Designing a nanobody against a bacterial DUF4440 protein

The target is a bacterial protein containing a DUF4440 domain, a domain of unknown function. The site is a surface of beta strands with many aromatic and aliphatic side chains and some polar ones.

Target sequence: MSLTDAEMATLESLEESLWKSETRFDLAHQEKVFAPDFFEFGRSGRKYTRDQLVKAERQPIKAKLPLQDFKIHPLDSKNVLITYISEVLYEELERANRCSVWSLTPDGWQLRFHQGTPIP

Starting nanobody: QVQLQESGGGLVQAGGSLRLSCAASGTISSIIFMGWYRQAPGKERELVAGILNVGLTLYADSVKSRFTISRDNAKNTVYLQMNSLKPEDTAVYYCAAFVSNKEFTDYWGQGTQVTVSS

The predicted pose of the binder on its target:
């Protein structure tokens, strides 16, 4: 199963949009990008629903771009698993292994799942 | 190495049901996704239903509400319950497992034929 270069570039741009305050906390972008059943496992292992993530307060995101070790693993032509390493400056610099699932809909690619696991 | 053993395919009349099973063995702790794919002659292999180790399920639009994927962790087995079968569901069904270790690797079963007669 393969994606075109344009599809891969679109998916990389979409994943990076999660790491920019201007897109991550923009309501129109959230409505377009977050699937209705989107959920996330946070750093503590706690599950967060789409509604909780949309209602989160705007915060600066100090993430290194482009995303490191970025890979797209097609599950089929409409469903992909994305993996990468994030580097984000909170109080200290945090690296994490990241995993996202995106599904293609008539309205474009939508995020179904995200998880980050800090790297010690 | 992961080995996948499929079972449950066969011939069924339209409107009928089948349950496919896929048992995983080997180095299964690194499996992050298991799914059922199908391929009809002359068509691309497509994801029918899948389940992540975290519980997220994925379904093709053509099978939603008719098919249900589930997992029995004690048996390392994934099931596909196929209800209200249609002739267009006729295909070879493959189980696949995706492993996340140092390199992303996928493993495939040998396939089981599902034939839905009108």
């Amino acid at each position: 199963m393969s994606l075109t270069d344009a599809e891969m570039a679109t998916l990389e741009s979409l994943e990076e949009s999660l790491w920019k305050s201007e897109t991550r906390f923009d309501l129109a972008h959230q409505e377009k990008v977050f699937a209705p059943d989107f959920f996330e496992f946070g750093r503590s292992g706690r599950k967060y629903t789409r509604d909780q993530l949309v209602k989160a307060e705007r915060q600066p995101i100090k993430a290194k771009l482009p995303l490191q070790d970025f890979k797209i693993h097609p599950l089929d032509s409409k469903n992909v698993l994305i993996t990468y390493i994030s580097e984000v400056l909170y109080e200290e610099l945090e690296r994490a292994n990241r995993c996202s699932v995106w599904s293609l809909t008539p309205d474009g690619w939508q995020l179904r799942f995200h998880q980050g696991t800090p790297i010690p | 190495q992961v080995q996948l053993q499929e079972s449950g395919g066969g011939l069924v009349q339209a409107g009928g049901s089948l349950r496919l099973s896929c048992a995983a063995s080997g180095t299964i702790s690194s499996i992050i996704f298991m799914g059922w794919y199908r391929q009809a002659p002359g068509k691309e292999r497509e994801l029918v239903a899948g389940i992540l180790n975290v519980g997220l399920t994925l379904y093709a639009d053509s099978v939603k509400s008719r098919f249900t994927i589930s997992r029995d962790n004690a048996k390392n087995t994934v099931y596909l319950q196929m209800n209200s079968l249609k002739p267009e569901d006729t295909a070879v069904y493959y189980c696949a497992a995706f492993v996340s270790n140092k390199e992303f690797t996928d493993y495939w079963g040998q396939g089981t034929q599902v034939t839905v007669s009108s």

Numbering runs sequentially along each chain, without an antibody scheme. All structures and outcomes here are model predictions, and experiments might disagree.

At the start, the binder's CDR1 meets target L75 and L81, its CDR2 covers target F39, F41, N79, V101 and F113, and its CDR3 reaches target H73, L75 and L81. Framework Y37 and L47 hydrogen-bond to the target at L75 and D76. Each step makes swaps in the binder and is compared with the running best, initially this design.

Step 1. What would you expect from L56M/L58D? Prediction: expect much weaker binding. In CDR2, L56 lies against target F39 and V101, and L58 against target N79 and V101. The variant has no reliable pose, so its contacts are unknown. A charge beside the target's valine may be costly.

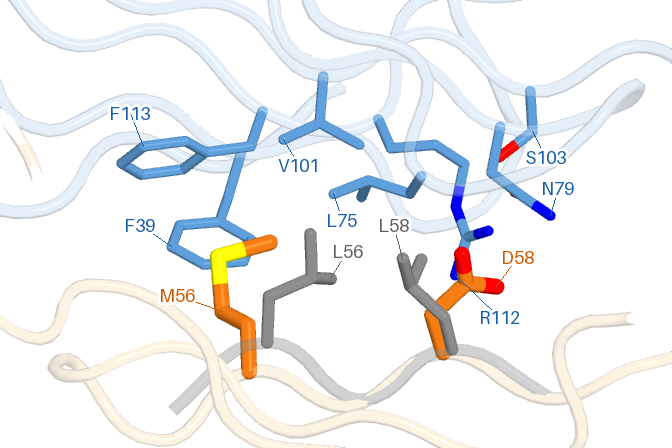
L56M/L58D laid onto the earlier pose near target F39, N79 and V101, with old side chains gray, new ones orange and target residues blue. Only one of the repeated predictions is pictured each time, with dashes for its possible hydrogen bonds; the text follows the consensus of the predictions, so the two can differ.

Step 2. If we make F33H/F104L, do we lose affinity? Prediction: yes, it falls sharply. F33 in CDR1 touches target L75, and F104 in CDR3 touches target H73 and L81. The model cannot place the variant with confidence. One ring turns polar and the other disappears, and either change could be responsible.

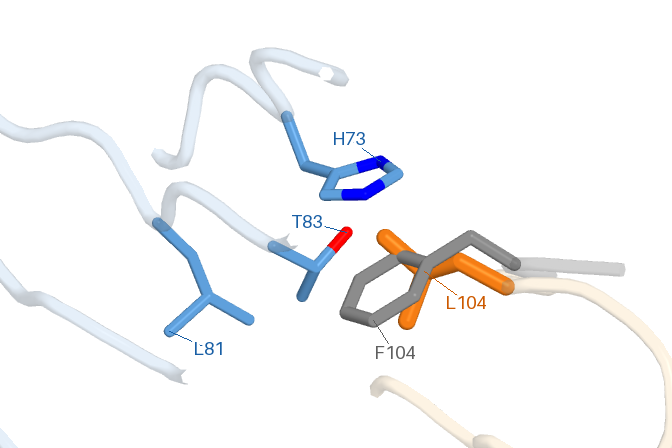
F104L laid onto the earlier pose beside target H73, L81 and T83.

Step 3. Is F33W/L58T a stronger binder, a weaker binder or no change? Prediction: a much weaker binder. Again no dependable pose emerges. Tryptophan may be too bulky against target L75, or threonine too short and polar to cover target V101. The starting design remains the running best.

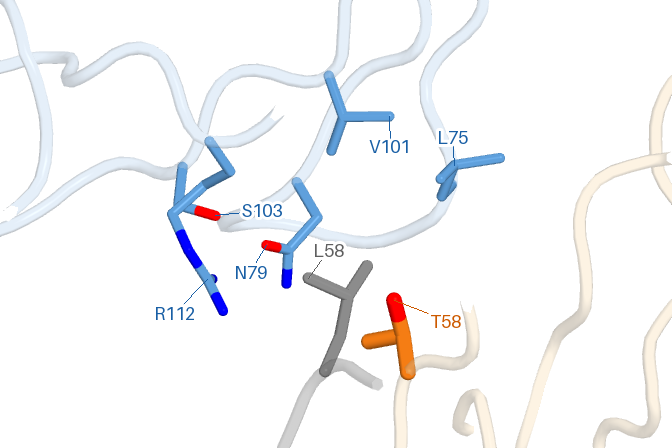
L58T with target L75, N79 and V101.

Step 4. What would you expect from L58F/D106F? Prediction: expect stronger binding. F58 keeps the leucine's contacts with target N79 and V101 and adds L75. In CDR3, D106 has no stable partner, whereas F106 also reaches target L75. Nearby, binder F98 trades target L75 for H73 and L81, which binder F104 gives up. Surrounding the target's leucine with rings plausibly buries more nonpolar surface. Both swaps are carried forward.

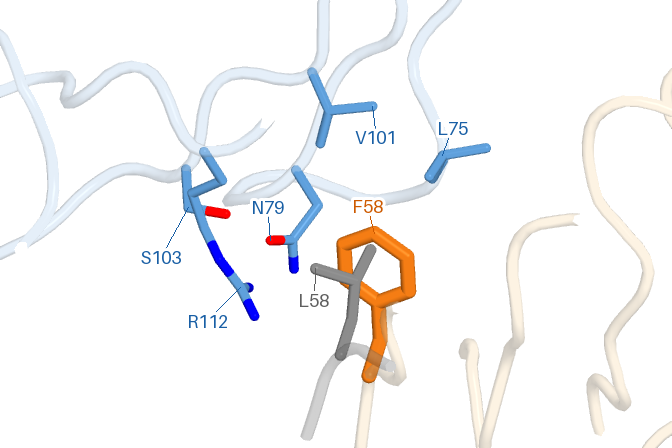
L58F with target L75, N79 and V101.

Step 5. If we make V54M/F58I, do we lose affinity? Prediction: yes, it falls. In CDR2, V54 touches target F39, F41 and F113, while M54 misses F41. I58 retains only target N79, losing L75 and V101, and the pose shifts. Thinner hydrophobic coverage may explain the loss, though neither swap can be blamed alone.

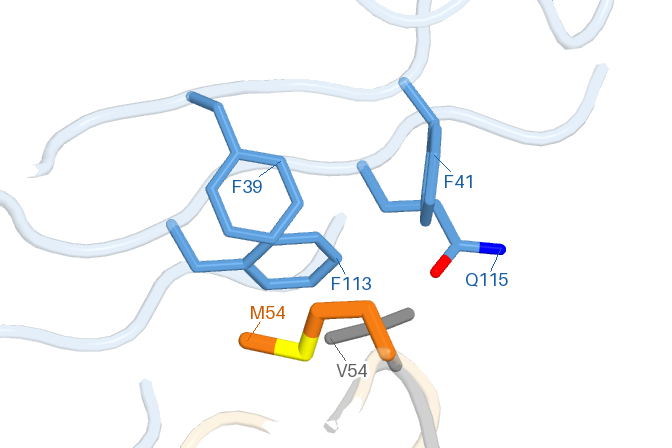
V54M with target F39, F41 and F113.

Step 6. Where does F33Q/L52F belong: stronger, weaker or unchanged? Prediction: much weaker. L52 in CDR2 only grazes target L81, V101 and F113, which might suggest room for a ring, but the variant has no trustworthy pose. The ring may crowd that space, or glutamine may be a poor partner for target L75.

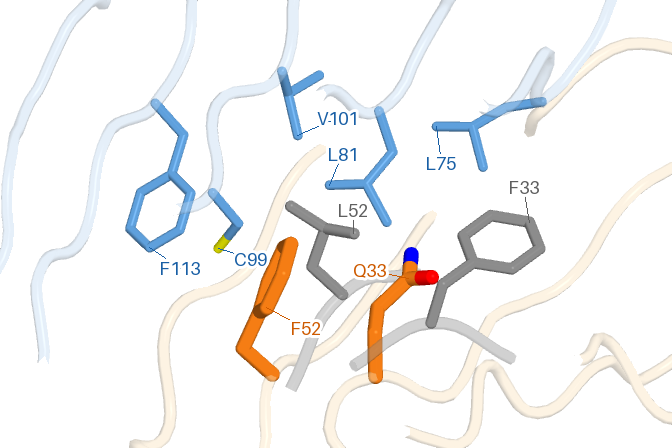
F33Q/L52F with target L75, L81, V101 and F113.

Step 7. What would you expect from F98L/F104Y, both in CDR3? Prediction: expect stronger binding. L98 keeps target H73 but releases L81, which binder I32 picks up. F104 by now touches only target T83, while Y104 reaches both T83 and H73. A smaller neighbor may let the tyrosine settle against these polar residues, although binder F106 slips off target L75. This becomes the running best.

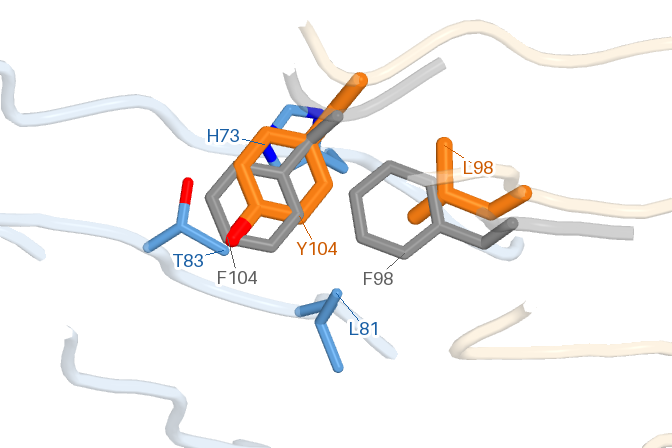
F98L/F104Y with target H73, L81 and T83.

Step 8. If we make V54Y/L98T/Y104T, do we lose affinity? Prediction: yes, a great deal. The pose moves, and Y54 meets target Q115 instead of F41 and F113. T98 hardly reaches target H73. T104 keeps H73 and hydrogen-bonds to the target's I72 backbone, but loses T83. The new bond apparently cannot repay the lost packing.

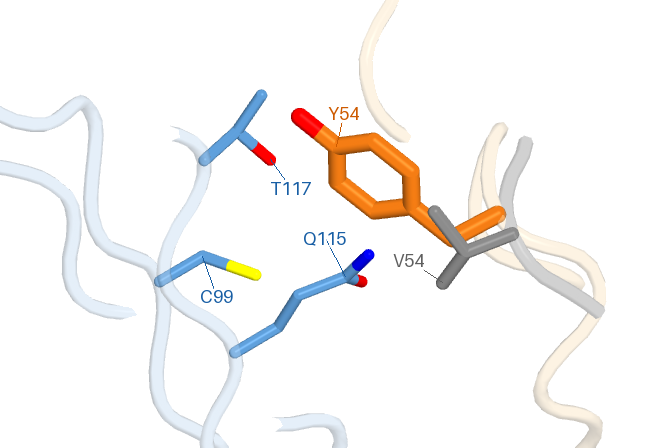
V54Y with target C99, Q115 and T117, the old binder laid onto the new pose.

Step 9. Is I32L/V54M/L56F stronger, weaker or unchanged? Prediction: stronger. In CDR1, L32 keeps target L81 and adds C99. M54 keeps target F41 and exchanges F113 for Q115. F56 extends the leucine's contacts with target V101 and R112 to F39 and F113, plausibly because a broad ring suits this aromatic patch. Binder N53 also gains a hydrogen bond to target Q115, while binder F58 loses target N79 and V101. V54M was part of a loss in step 5, so its company seems to matter. All three swaps join the running best.

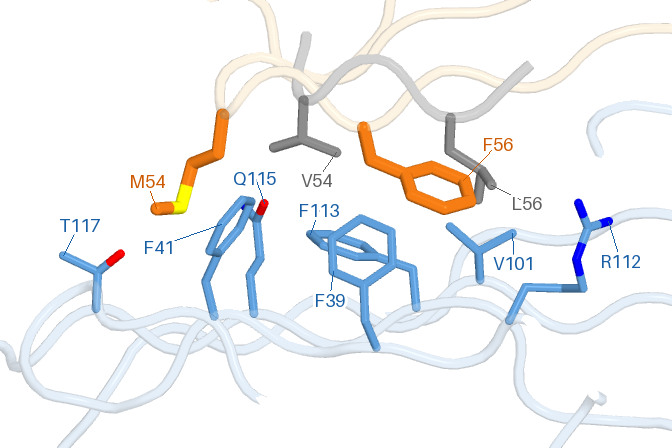
V54M/L56F with target F39, F41, V101, R112, F113 and Q115.

Step 10. What would you expect from F56L/Y104F/F106L? Prediction: expect much weaker binding. L56 holds only target V101, giving up F39, R112 and F113. L106 loses target L75, and binder N53 loses its hydrogen bond. F104 keeps the tyrosine's partners, so the two lost rings are the likelier cause.

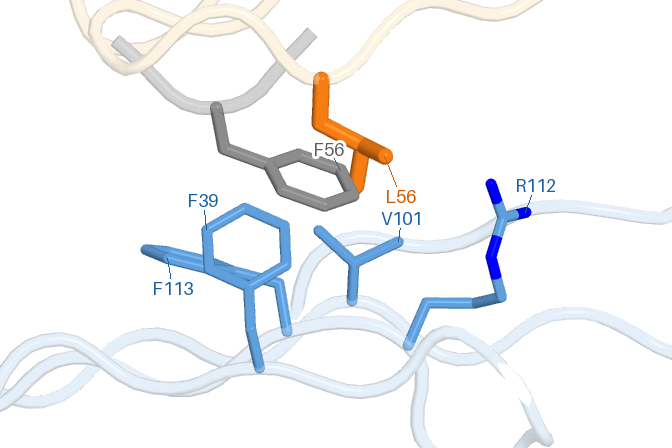
F56L with target F39, V101, R112 and F113.

Step 11. If we make F56Q/Y104F, do we lose affinity? Prediction: yes, it drops steeply. Q56 still touches target F39 and F113 but not V101 or R112, and binder F58 and F106 both leave target L75. F104 again preserves its contacts, which suggests that the polar amide is a poor substitute for the ring at 56.

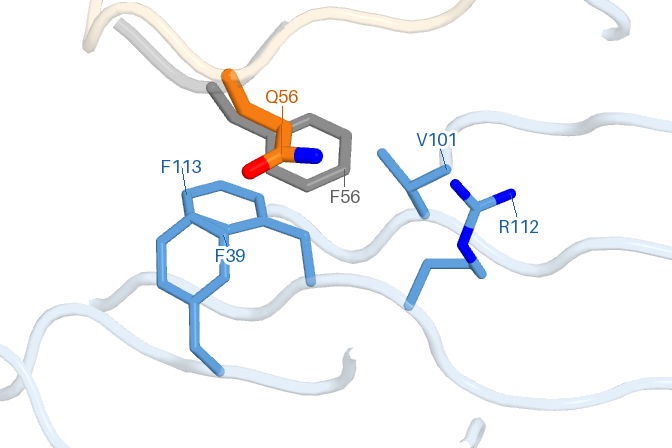
F56Q with target F39, V101, R112 and F113.

Step 12. How would you sort F33D/M54L/F56W: stronger, weaker or unchanged? Prediction: much weaker. No convincing pose remains to inspect. Aspartate puts a charge where F33 meets target L75 and L81, and tryptophan may overfill the space F56 occupies. The effect of shortening M54, beside target F41, cannot be separated from these.

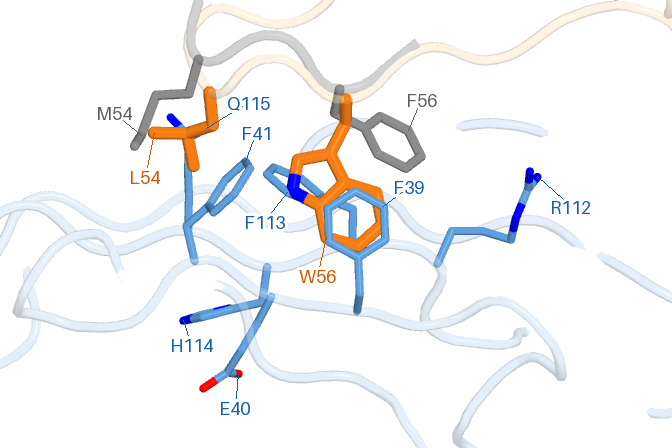
M54L/F56W laid onto the earlier pose near target F39, F41, F113 and Q115.

Step 13. What would you expect from F33N/F56P? Prediction: expect far weaker binding. The model finds no settled placement. Both swaps remove rings from hydrophobic patches, one around target L75 and one around target F39, and proline may also distort CDR2.

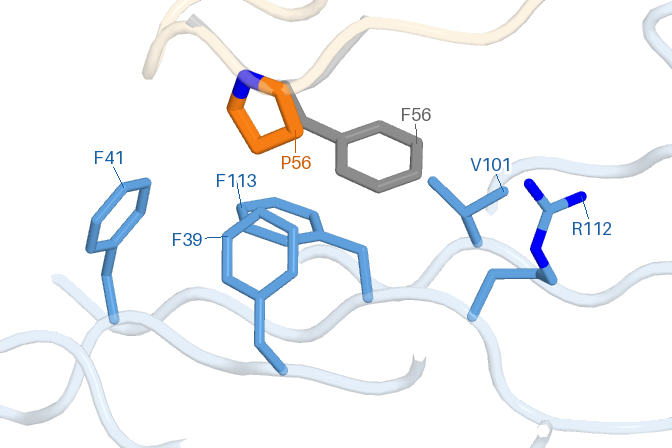
F56P laid onto the earlier pose near target F39, V101, R112 and F113.

Step 14. If we make F33I/N53I/Y104K, do we lose affinity? Prediction: yes, heavily. I33 keeps target L75 but loses L81. In CDR2, I53 cannot form the asparagine's hydrogen bond to target Q115, and in CDR3, K104 finds no lasting partner in place of target H73 and T83. All three loops lose contacts, so the cost is probably shared.

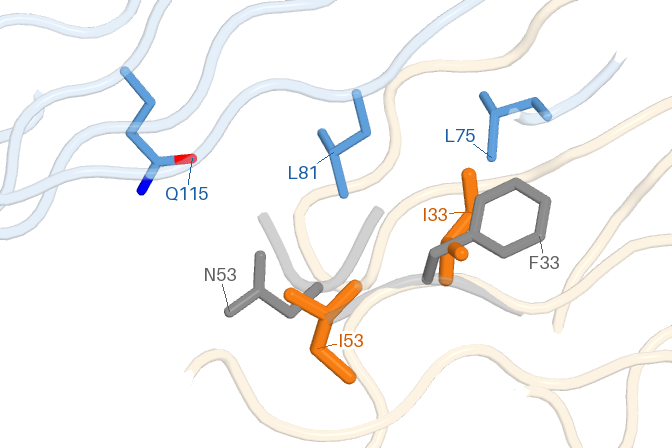
F33I/N53I with target L75, L81 and Q115.

Step 15. Is F56E/Y104N stronger, weaker or unchanged? Prediction: much weaker. E56 forms a salt bridge with target R112 but abandons F39, V101 and F113. N104 hydrogen-bonds to target T83 but loses H73, and the binder shifts position. As in step 8, new polar bonds seem worth less than the packing they replace.

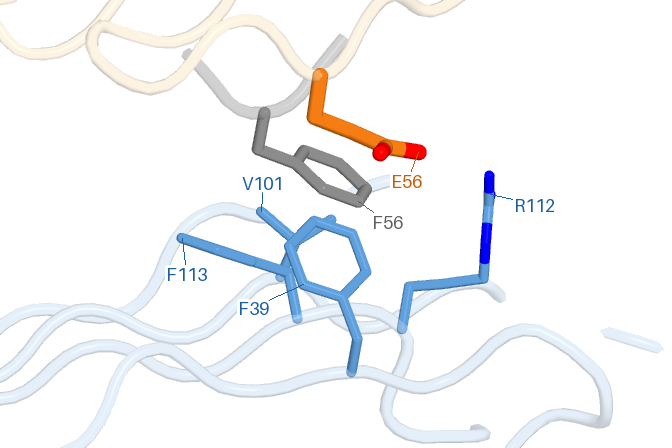
F56E with target F39, V101, R112 and F113.

Step 16. What would you expect from L32Y/F33L? Prediction: expect much weaker binding. Y32 keeps target L81 but loses C99, while L33 leaves target L81 and only brushes L75. The hydrogen bond from binder N53 also goes. Moving the ring one place along CDR1 apparently spoils the fit, even though the pair stays largely hydrophobic.

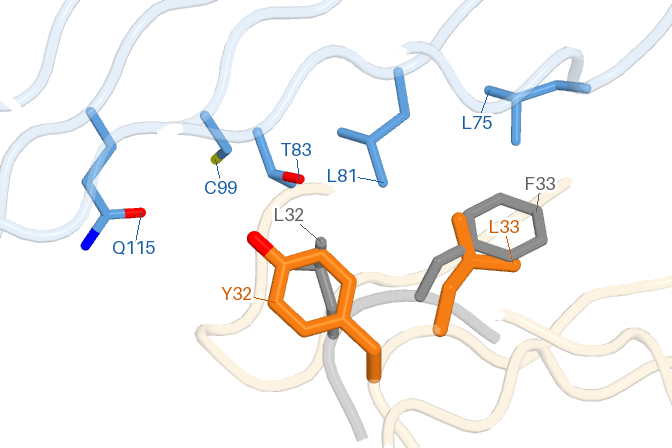
L32Y/F33L with target L75, L81 and C99.

Step 17. If we make M34S/F58L/T105Y, do we lose affinity? Prediction: no, it stays about the same. Positions 34 in CDR1 and 105 in CDR3 make no stable target contact before or after. L58 touches target N79 instead of L75. Some neighboring contacts come and others go, including N53's hydrogen bond to target Q115, so the contacts do not readily explain the tie. The running best stays.

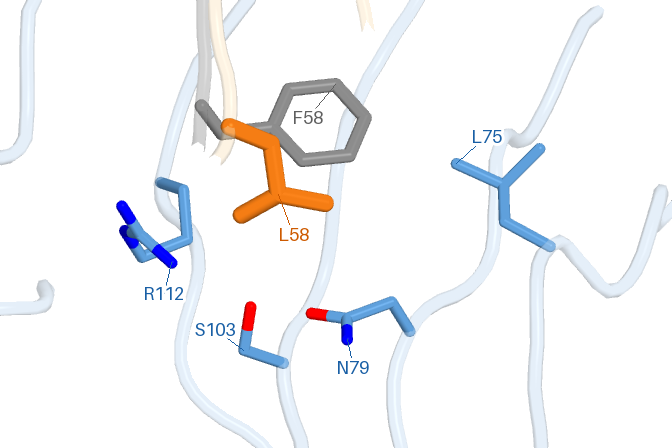
F58L with target L75 and N79.

The overall best is the design from step 9, carrying I32L/V54M/L56F/L58F/F98L/F104Y/D106F. It is predicted to bind much more strongly than the start, with a confidently modelled interface.

Final nanobody: QVQLQESGGGLVQAGGSLRLSCAASGTISSILFMGWYRQAPGKERELVAGILNMGFTFYADSVKSRFTISRDNAKNTVYLQMNSLKPEDTAVYYCAALVSNKEYTFYWGQGTQVTVSS

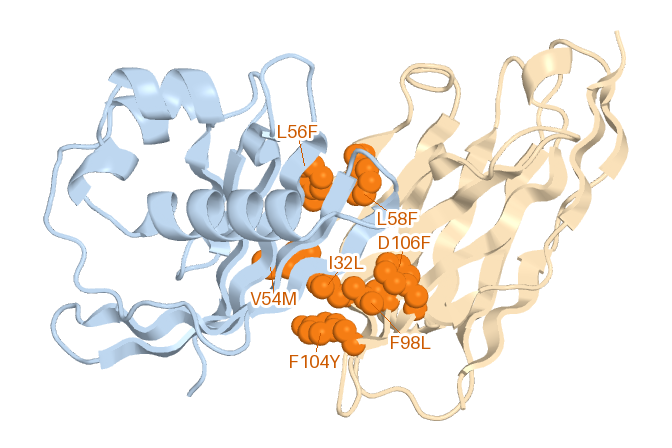
The whole final complex, with the target pale blue, the binder pale orange and side chains that differ from the start as orange spheres.

So what does this target want? Swaps always came in groups, so single positions are read by inference, but the predictions favor broad hydrophobic packing across the strands. The clearest preferences are for phenylalanine at binder 33, against target L75 and L81, and at binder 56, against target F39, V101, R112 and F113. Every variant replacing either phenylalanine is predicted to bind much more weakly.

Around these, the predictions favor leucine at binder 32 for target L81 and C99, methionine at 54 alongside F56 for target F41 and Q115, and leucine at 98 with tyrosine at 104 for the target's H73 and T83 region. Binder F106 and framework Y37 add cover on target L75. Position 58 appears to accept phenylalanine or leucine, and N53's hydrogen bond may be dispensable. The predictions disfavor charged or small polar residues at the packing positions, even when they form a salt bridge or hydrogen bond, and they give no support to extra bulk such as tryptophan at 33 or 56.